User: A phenylalanine sits on one strand of my target, a YopX protein domain-containing protein from unclassified Candidatus Saccharibacteria. The binder is a nanobody, and both chains are numbered sequentially.

Target: MRELGFRVLDKETNDYGLSDFLLLDSNGKLMFFNFAGDGVKIQYVNQKNFVVEHATGVLDKNGKMIYVGDIIRMRFPYDKRFIDNFVVVEDKASPYIGLLTEPKCTEVFVLARRLSSQYEIIGDIHHNPELLDKDQSNEEE

Starting nanobody: QVQLQESGGGLVQPGGSLRLSCAASGTFLPYFSSGWYRQAPGKERELVASISPSGRIKYAESVEGRFTISRDNVKNTLYLQMNSLKPEDTAMYYCRDSIISSWGQGTQVTVSS

In silico complex, binder last:
């Protein structure tokens, strides 16, 4: 699969879509190349059905691209007491990609390329939201 | 313009079978997820079965083992084979693709003795 600089979640199936035919307009609206008829048409999709998640440009410790919406585990350097799970978020009013321990948390850490070796992708917010639960012990299963 | 047309509904006795068809035009069904939904009188519309672009299939628990979704990419048509039909399967059935925002007329399935 070619990396597209973004990925798209289909909300109806809760699956990431796979299509080399997807693109974004200048306002970030999702479109596709439609080859179904004579010639090629560019058409807007129903924006409500999809979530667009941008590549961050930062790799995790395994060399995998981190996307907005991923859940990553990070051990803080020089403090073994600090290992935690974070959802990767984007704020259009800020040039930074943020890390939150939960979606509405006020404490924001910055995703940094220099810390790439400390990050591990462990899931995403759509399929693994429980990875952000802090008041639960790990299940003893 | 994307259009999806359902057909194949009807009246059938319990234990019977029907095959629903959904012909697509103006899009190619493998571009996006597509599926079948149903709505019984007085109830909310519910997903019955879906198929993703890569061919991943999901079924509602109430129909698993009895219904089969399939997609014919050459005919650009989505199917729902419904076996062992029960009175609770009575509903208006709709096909849907993620690209469209509206619902069509649907096709009625009625299971009664």
């Amino acid at each position: 699969m070619r990396e597209l600089g973004f990925r798209v979640l289909d909300k109806e199936t809760n699956d990431y879509g796979l299509s080399d035919f997807l693109l974004l307009d200048s306002n970030g609206k999702l479109m596709f190349f439609n080859f179904a008829g004579d010639g090629v048409k560019i058409q807007y999709v129903n924006q409500k059905n999809f979530v667009v998640e941008h590549a961050t440009g930062v790799l995790d410790k395994n060399g995998k691209m981190i996307y907005v919406g991923d859940i990553i585990r990070m051990r803080f350097p020089y403090d073994k007491r600090f290992i935690d799970n974070f959802v990767v978020v984007e704020d259009k009013a800020s040039p930074y990609i943020g890390l939150l321990t939960e979606p509405k948390c006020t404490e924001v850490f910055v995703l940094a390329r220099r810390l790439s070796s400390q990050y591990e992708i462990i899931g995403d917010i759509h399929h693994n939201p429980e990875l952000l639960d802090k008041d639960q012990s790990n299940e003893e299963e | 313009q994307v259009q999806l047309q359902e057909s194949g509904g009807g009246l059938v006795q319990p234990g019977g079978s029907l095959r629903l068809s959904c012909a697509a035009s103006g899009t190619f069904l493998p571009y996006f997820s597509s599926g079948w939904y149903r709505q019984a009188p007085g109830k909310e519309r519910e997903l019955v079965a879906s198929i993703s672009p890569s061919g991943r299939i999901k079924y509602a628990e109430s129909v698993e083992g009895r219904f089969t979704i399939s997609r014919d990419n050459v005919k650009n048509t989505l199917y729902l084979q419904m076996n062992s039909l029960k009175p609770e399967d009575t509903a208006m059935y709709y096909c849907r693709d993620s690209i469209i925002s509206s619902w069509g007329q649907g096709t009625q399935v009625t299971v009664s003795s």

Expert: That residue is the target's Phe32. Every structure and change in binding here is computed, and none is measured. Each variant is compared with the template, the best design so far. The first template is the starting nanobody, which has no reliably modelled position on the target.

User: Could Tyr31→Leu/Ile99→Arg cost the binder some of its grip?

Expert: Yes, the predicted grip loosens. CDR1 loses an aromatic ring and CDR3 gains a charge, but neither design docks convincingly, so contacts cannot explain the drop.

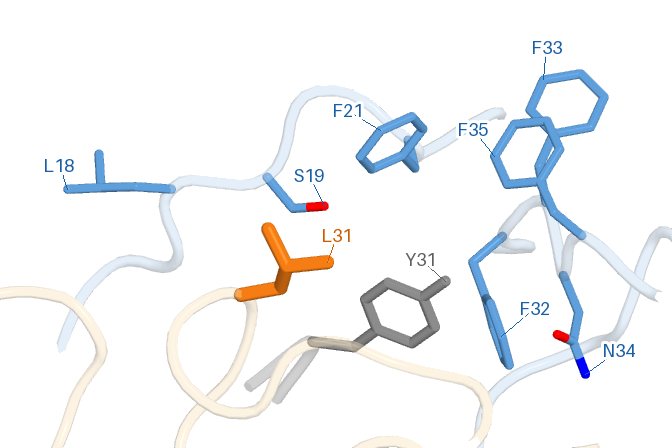
Tyr31→Leu with target Leu18, Phe21 and Phe32; close-ups show the old side chain gray, the new one orange and target residues blue. Dashes in these pictures mark polar contacts in a single prediction; the text follows the consensus of the predictions, so the two can differ.

User: I'm deciding whether to order Lys58→Ser/Ile99→Arg. Does it bind better or worse than the template?

Expert: Worse; predicted binding drops. This variant removes a CDR2 charge and again has no dependable placement. Arg99 is common to both setbacks, but is never tried alone.

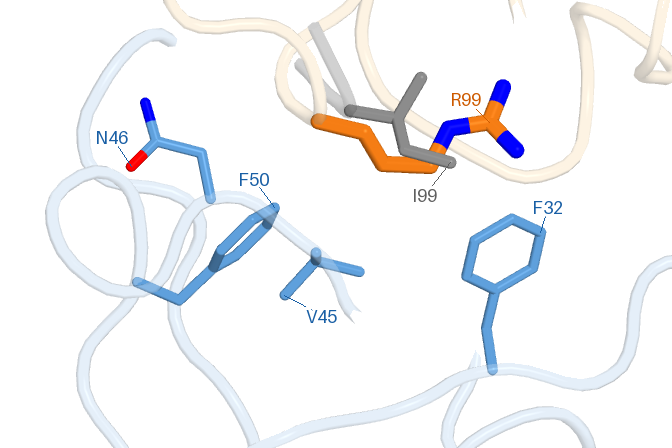
Ile99→Arg with target Phe32, Val45 and Phe50.

User: Is Ser33→Lys likely to be harmful to binding?

Expert: Yes, it is predicted to be harmful. A long, charged side chain replaces a small one in CDR1, but with the docking still uncertain, the reason is unclear. The starting design remains the template.

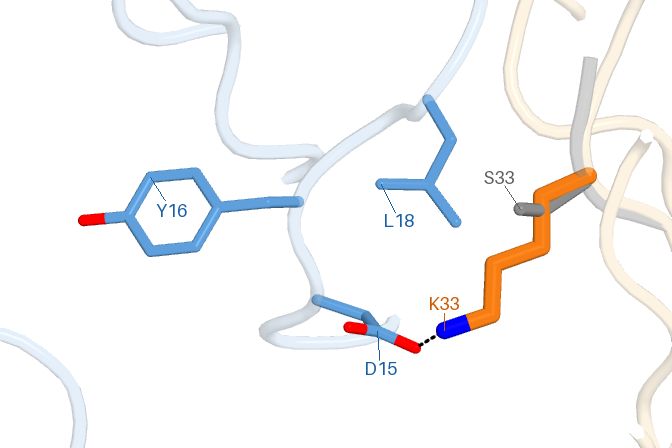
Ser33→Lys with target Asp15, Tyr16 and Leu18, the old binder laid onto the new pose.

User: Tell me plainly whether Phe28→Ile/Ile100→Phe/Ser101→Arg helps or harms.

Expert: It helps greatly in the prediction, and a well-defined complex appears. Ile28 in CDR1 and Phe100 in CDR3 both lie against target Phe32, giving its ring nonpolar company. Arg101 forms salt bridges with target Asp10 and Glu12 and hydrogen-bonds to the backbone of target Asn49. The three mutations share the credit, and this variant becomes the template.

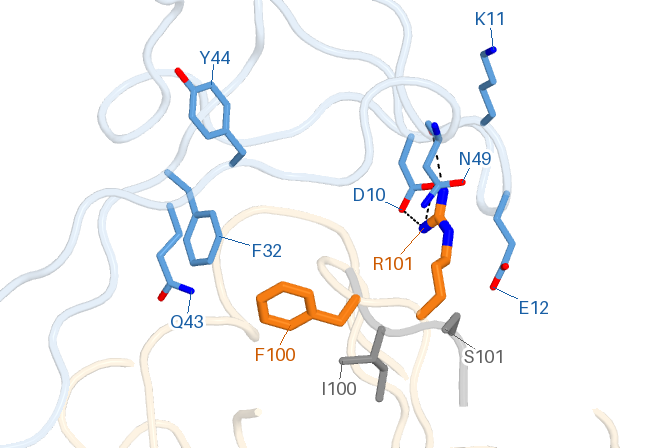
Ser101→Arg and Ile100→Phe with target Asp10, Glu12, Phe32 and Asn49, the old binder laid onto the new pose.

User: Would Thr27→Trp/Ile28→Phe/Phe100→Trp likely compromise the binder's hold?

Expert: Yes, the predicted hold weakens severely. Thr27 hydrogen-bonds with target Phe33, Asn34 and Phe35, whereas Trp27 only grazes Asn34. Residue 28 trades target Phe32 for Phe35, while Trp100 keeps Phe32 and reaches Gln43. Losing the hydrogen bonds may matter, as may the added bulk, but the effects cannot be separated.

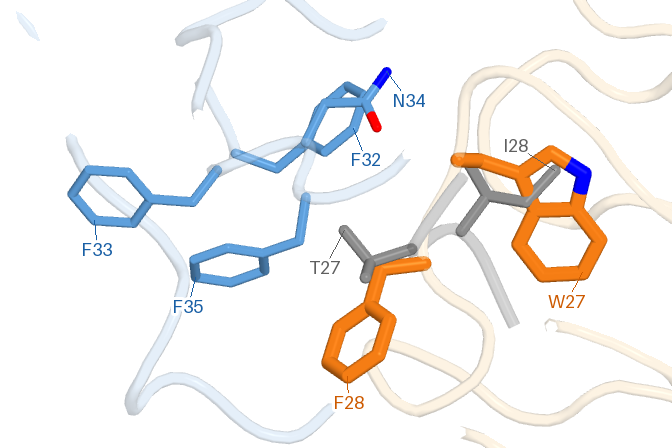
Thr27→Trp and Ile28→Phe with target Phe32, Phe33, Asn34 and Phe35.

User: How does Arg101→Asp alter the way the binder recognises the target?

Expert: Predicted recognition worsens sharply. Arginine's salt bridges to target Asp10 and Glu12 are gone, and the binder no longer settles in a credible position. An acid facing two acids probably turns attraction into repulsion.

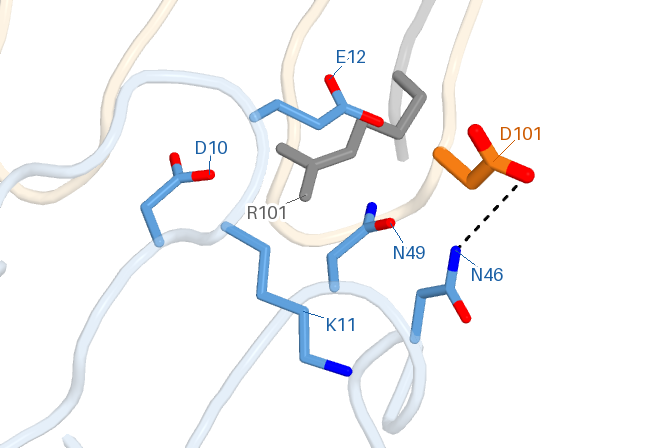
Arg101→Asp with target Asp10, Glu12 and Asn49.

User: Could Tyr31→Val/Pro53→Ile loosen the grip?

Expert: Yes, the modelled grip is far looser, and the placement becomes uncertain. In the template, Tyr31 makes a backbone hydrogen bond with target Leu18 and nestles among Phe21, Leu22 and Phe32. Pro53 in CDR2 rests against target Gly17 and Leu18. Either mutation could disturb this close fit.

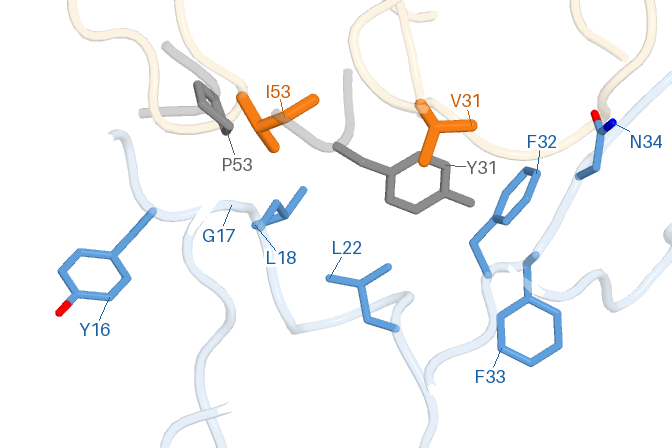
Tyr31→Val and Pro53→Ile with target Gly17, Leu18, Leu22 and Phe32, the variant laid onto the earlier pose.

User: If I order Ser98→Asn, should I expect better or worse binding?

Expert: Better; predicted binding improves. Ser98 in CDR3 only brushes target Asp10 and Phe50, while Asn98 hydrogen-bonds to Asp10 and Glu12. The longer amide seems to reach acids that serine cannot engage well. Binder Thr27 also gains a backbone bond with target Phe35, though binder Ser33 eases off target Asp15. Asn98 joins the template.

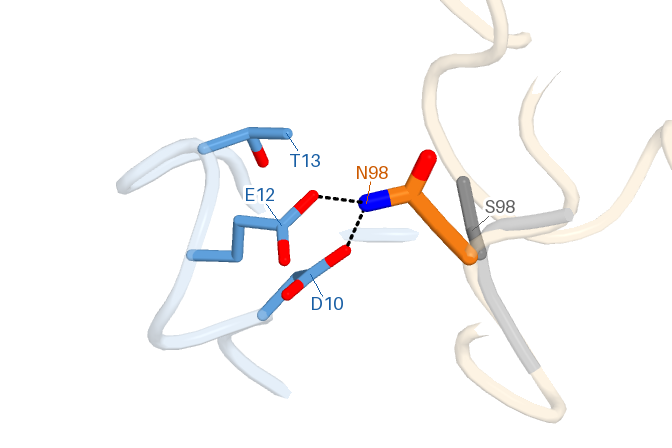
Ser98→Asn with target Asp10, Glu12 and Thr13.

User: Is Pro30→Arg/Tyr31→Gln likely to be harmful?

Expert: No, the prediction is beneficial. Arg30 leans on target Leu18, which proline hardly reaches. Gln31 gives up tyrosine's contact with target Phe21, but keeps Phe32 and the backbone pairing with Leu18, and adds hydrogen bonds to the backbone of Leu18 and Asp20. An amide plausibly suits those backbone groups, though neither mutation is isolated. Nearby, binder Thr27 loses hydrogen bonds while Gly26 gains one to target Asn34. Both mutations are carried forward.

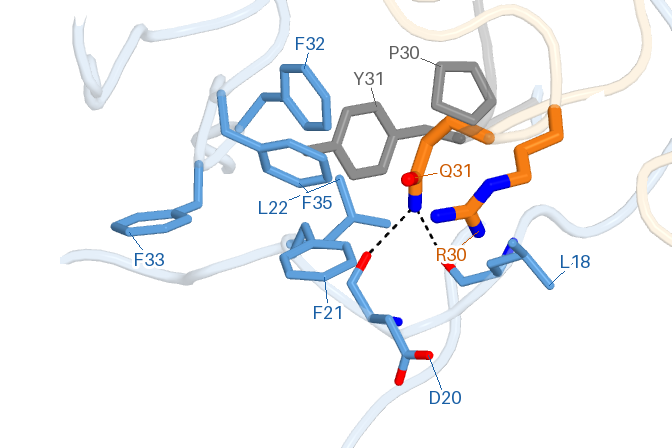
Tyr31→Gln and Pro30→Arg with target Leu18, Asp20, Phe21 and Phe32.

User: Plainly, does Lys58→Gln/Ile99→Pro help or harm?

Expert: It harms predicted binding badly. Gln58 loses lysine's salt bridge to target Asp15. Pro99 still meets target Phe32, as isoleucine does, but may constrain the CDR3 backbone. A new salt bridge from binder Arg30 to target Asp20 does not make up the difference.

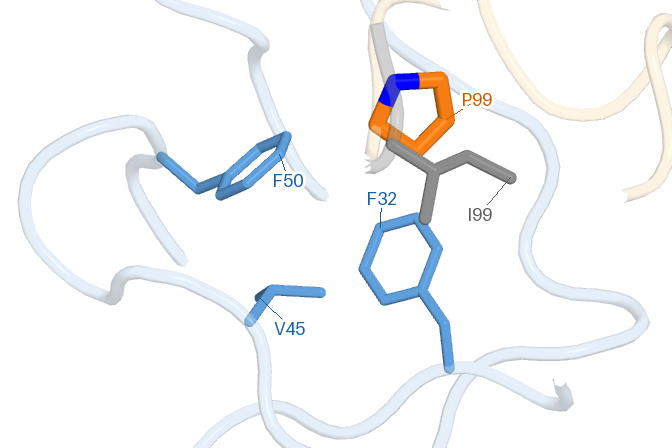
Ile99→Pro with target Phe32, Val45 and Phe50.

User: Would Arg56→Lys compromise the hold?

Expert: Unlikely; the predicted hold stays about the same. Arg56 in CDR2 forms a salt bridge with target Asp15, while Lys56 makes no lasting contact. That bridge appears dispensable, perhaps because binder Lys58 also pairs with Asp15. The template keeps arginine.

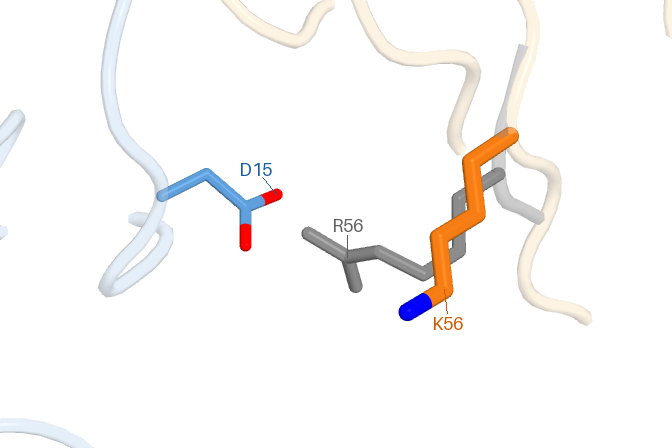
Arg56→Lys with target Asp15.

User: How does the binder's own Phe32→Asn alter recognition?

Expert: Modelled recognition becomes much worse. This CDR1 ring fits against target Val8, Asp10, Gly17 and Phe50. Asparagine instead hydrogen-bonds to target Ser19 and touches target Phe32, while binder Arg30 and Gln31 lose links to target Leu18. A small polar group probably cannot replace the ring on that largely nonpolar patch.

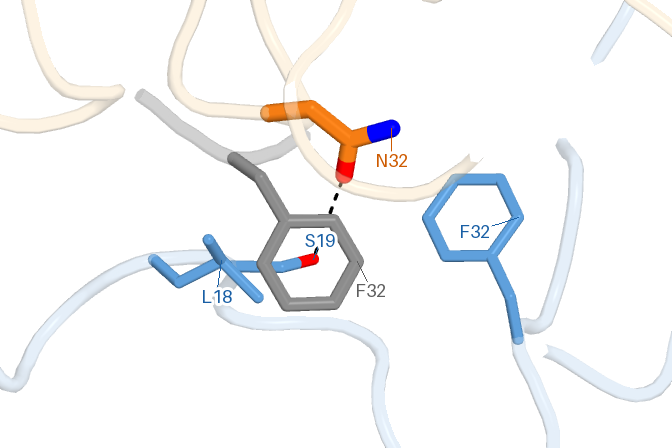
Phe32→Asn with target Leu18, Ser19 and Phe32, the old binder laid onto the new pose.

User: Could Arg96→Glu cost the binder some grip?

Expert: Yes, a great deal in the prediction. Arg96 in CDR3 forms a salt bridge with target Glu12, and glutamate puts a negative charge beside that acid. The binder shifts, likely through repulsion, and its Ile28 leaves target Phe32.

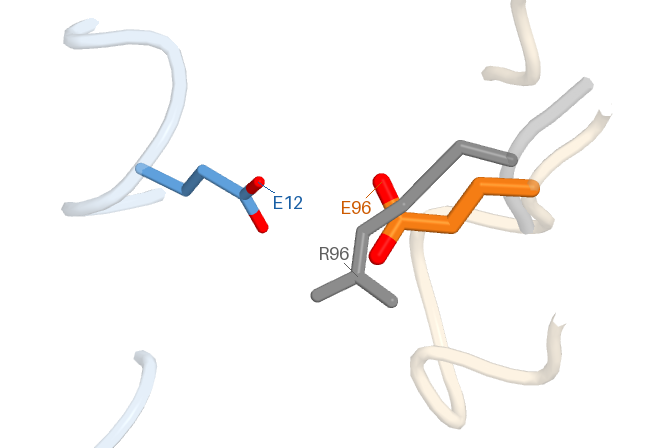
Arg96→Glu with target Glu12.

User: What about ordering Arg101→Asp on the present template: better or worse?

Expert: Far worse by prediction. Asp101 loses the bridges to target Asp10 and Glu12 and touches Asn46 instead. The binder moves, and its CDR1 loses contacts with target Leu18. Even with Asn98 and the remodelled CDR1, the charge reversal appears poorly tolerated.

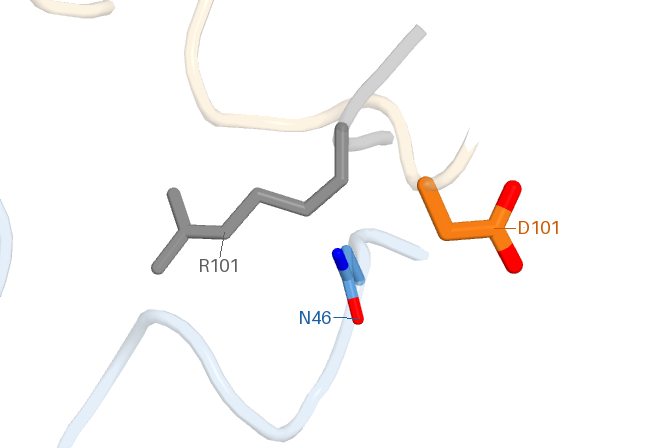
Arg101→Asp with target Asn46, the old binder laid onto the new pose.

User: Is Phe100→Leu likely to harm binding?

Expert: Yes, the model finds it harmful. Phe100 spans target Phe32 and Gln43, while leucine reaches only Phe32, and binder Gln31 loses its own contact with that ring. Being hydrophobic seems insufficient here; the broader aromatic face probably covers the surface better.

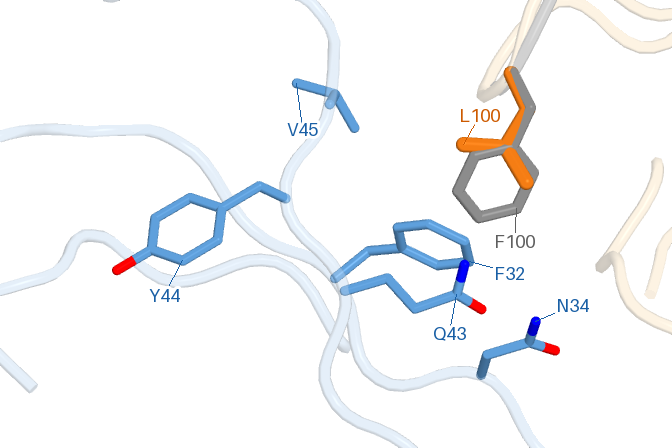
Phe100→Leu with target Phe32 and Gln43.

User: Tell me plainly whether Thr27→Leu/Ser52→Gly helps or harms.

Expert: It harms predicted binding. Thr27 now only skims target Ala36, and leucine adds faint contacts with Phe32 and Asn34. Gly52 loses serine's light touch on target Asp15. These small changes explain little, but CDR1 also rearranges: Ile28 leaves target Phe32, and Arg30 and Gln31 lose links to target Leu18.

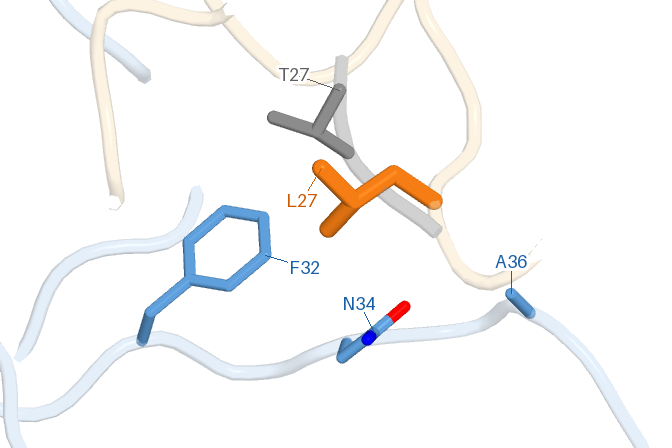
Thr27→Leu with target Phe32, Asn34 and Ala36.

User: Would Gly26→Asp/Lys58→Asn/Arg101→Lys compromise the hold?

Expert: Yes, the expected hold is much weaker. Gly26 bonds through its backbone to target Asn34 and Ala36, whereas Asp26 bonds only to Asn34. Asn58 loses the salt bridge to target Asp15. Lys101 keeps both bridges to target Asp10 and Glu12, but lacks arginine's hydrogen bond to the Asn49 backbone. Any of these losses could contribute, so the template stays.

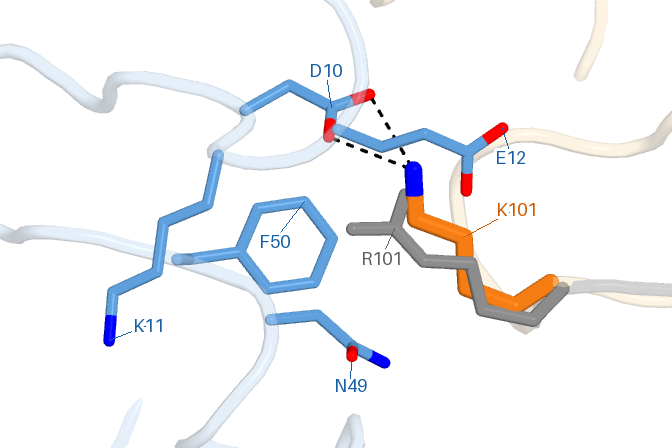
Arg101→Lys with target Asp10, Glu12 and Asn49.

User: Which design comes out best, and what does this target want?

Expert: The best carries Phe28→Ile/Pro30→Arg/Tyr31→Gln/Ser98→Asn/Ile100→Phe/Ser101→Arg. It is predicted to bind far better than the start, with a confidently modelled interface.

Final nanobody: QVQLQESGGGLVQPGGSLRLSCAASGTILRQFSSGWYRQAPGKERELVASISPSGRIKYAESVEGRFTISRDNVKNTLYLQMNSLKPEDTAMYYCRDNIFRSWGQGTQVTVSS

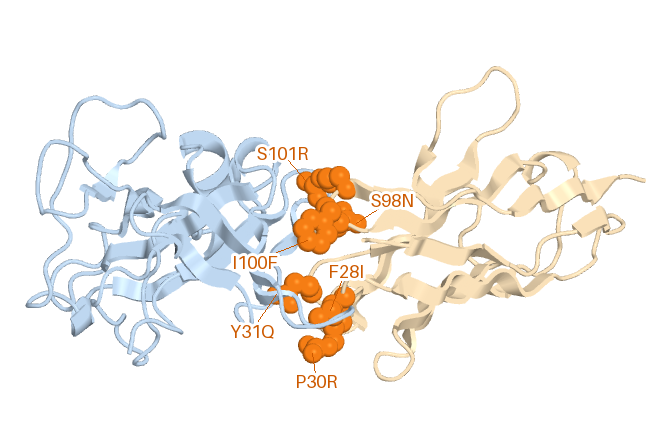
The whole final complex, with the target pale blue, the binder pale orange and side chains that differ from the start as orange spheres.

The predictions favor positive charges and hydrogen-bond donors facing the target's acidic patch. Binder Arg96, Asn98 and Arg101 converge on target Glu12, and the latter two also engage Asp10. At target Asp15, binder Lys58 seems worth keeping, although it is only ever changed alongside other mutations; position 56 accepts arginine or lysine.

They also favor nonpolar cover in two places. Binder Ile28, Ile99 and Phe100 surround target Phe32, with phenylalanine preferred to leucine at 100. The binder's own Phe32 supplies a ring for the patch around target Val8, Gly17 and Phe50.

Around these contacts, the favored design follows the target's backbone closely, with binder Gly26 at Asn34 and Ala36, and binder Arg30, Gln31 and Pro53 at Leu18. Evidence for each of those positions comes only from combined mutations.

The predictions argue most clearly against acids at binder positions 96 and 101, and against replacing the rings at 32 and 100 with smaller side chains. More tentatively, they discourage bulky hydrophobic residues at 27 and arginine or proline at 99.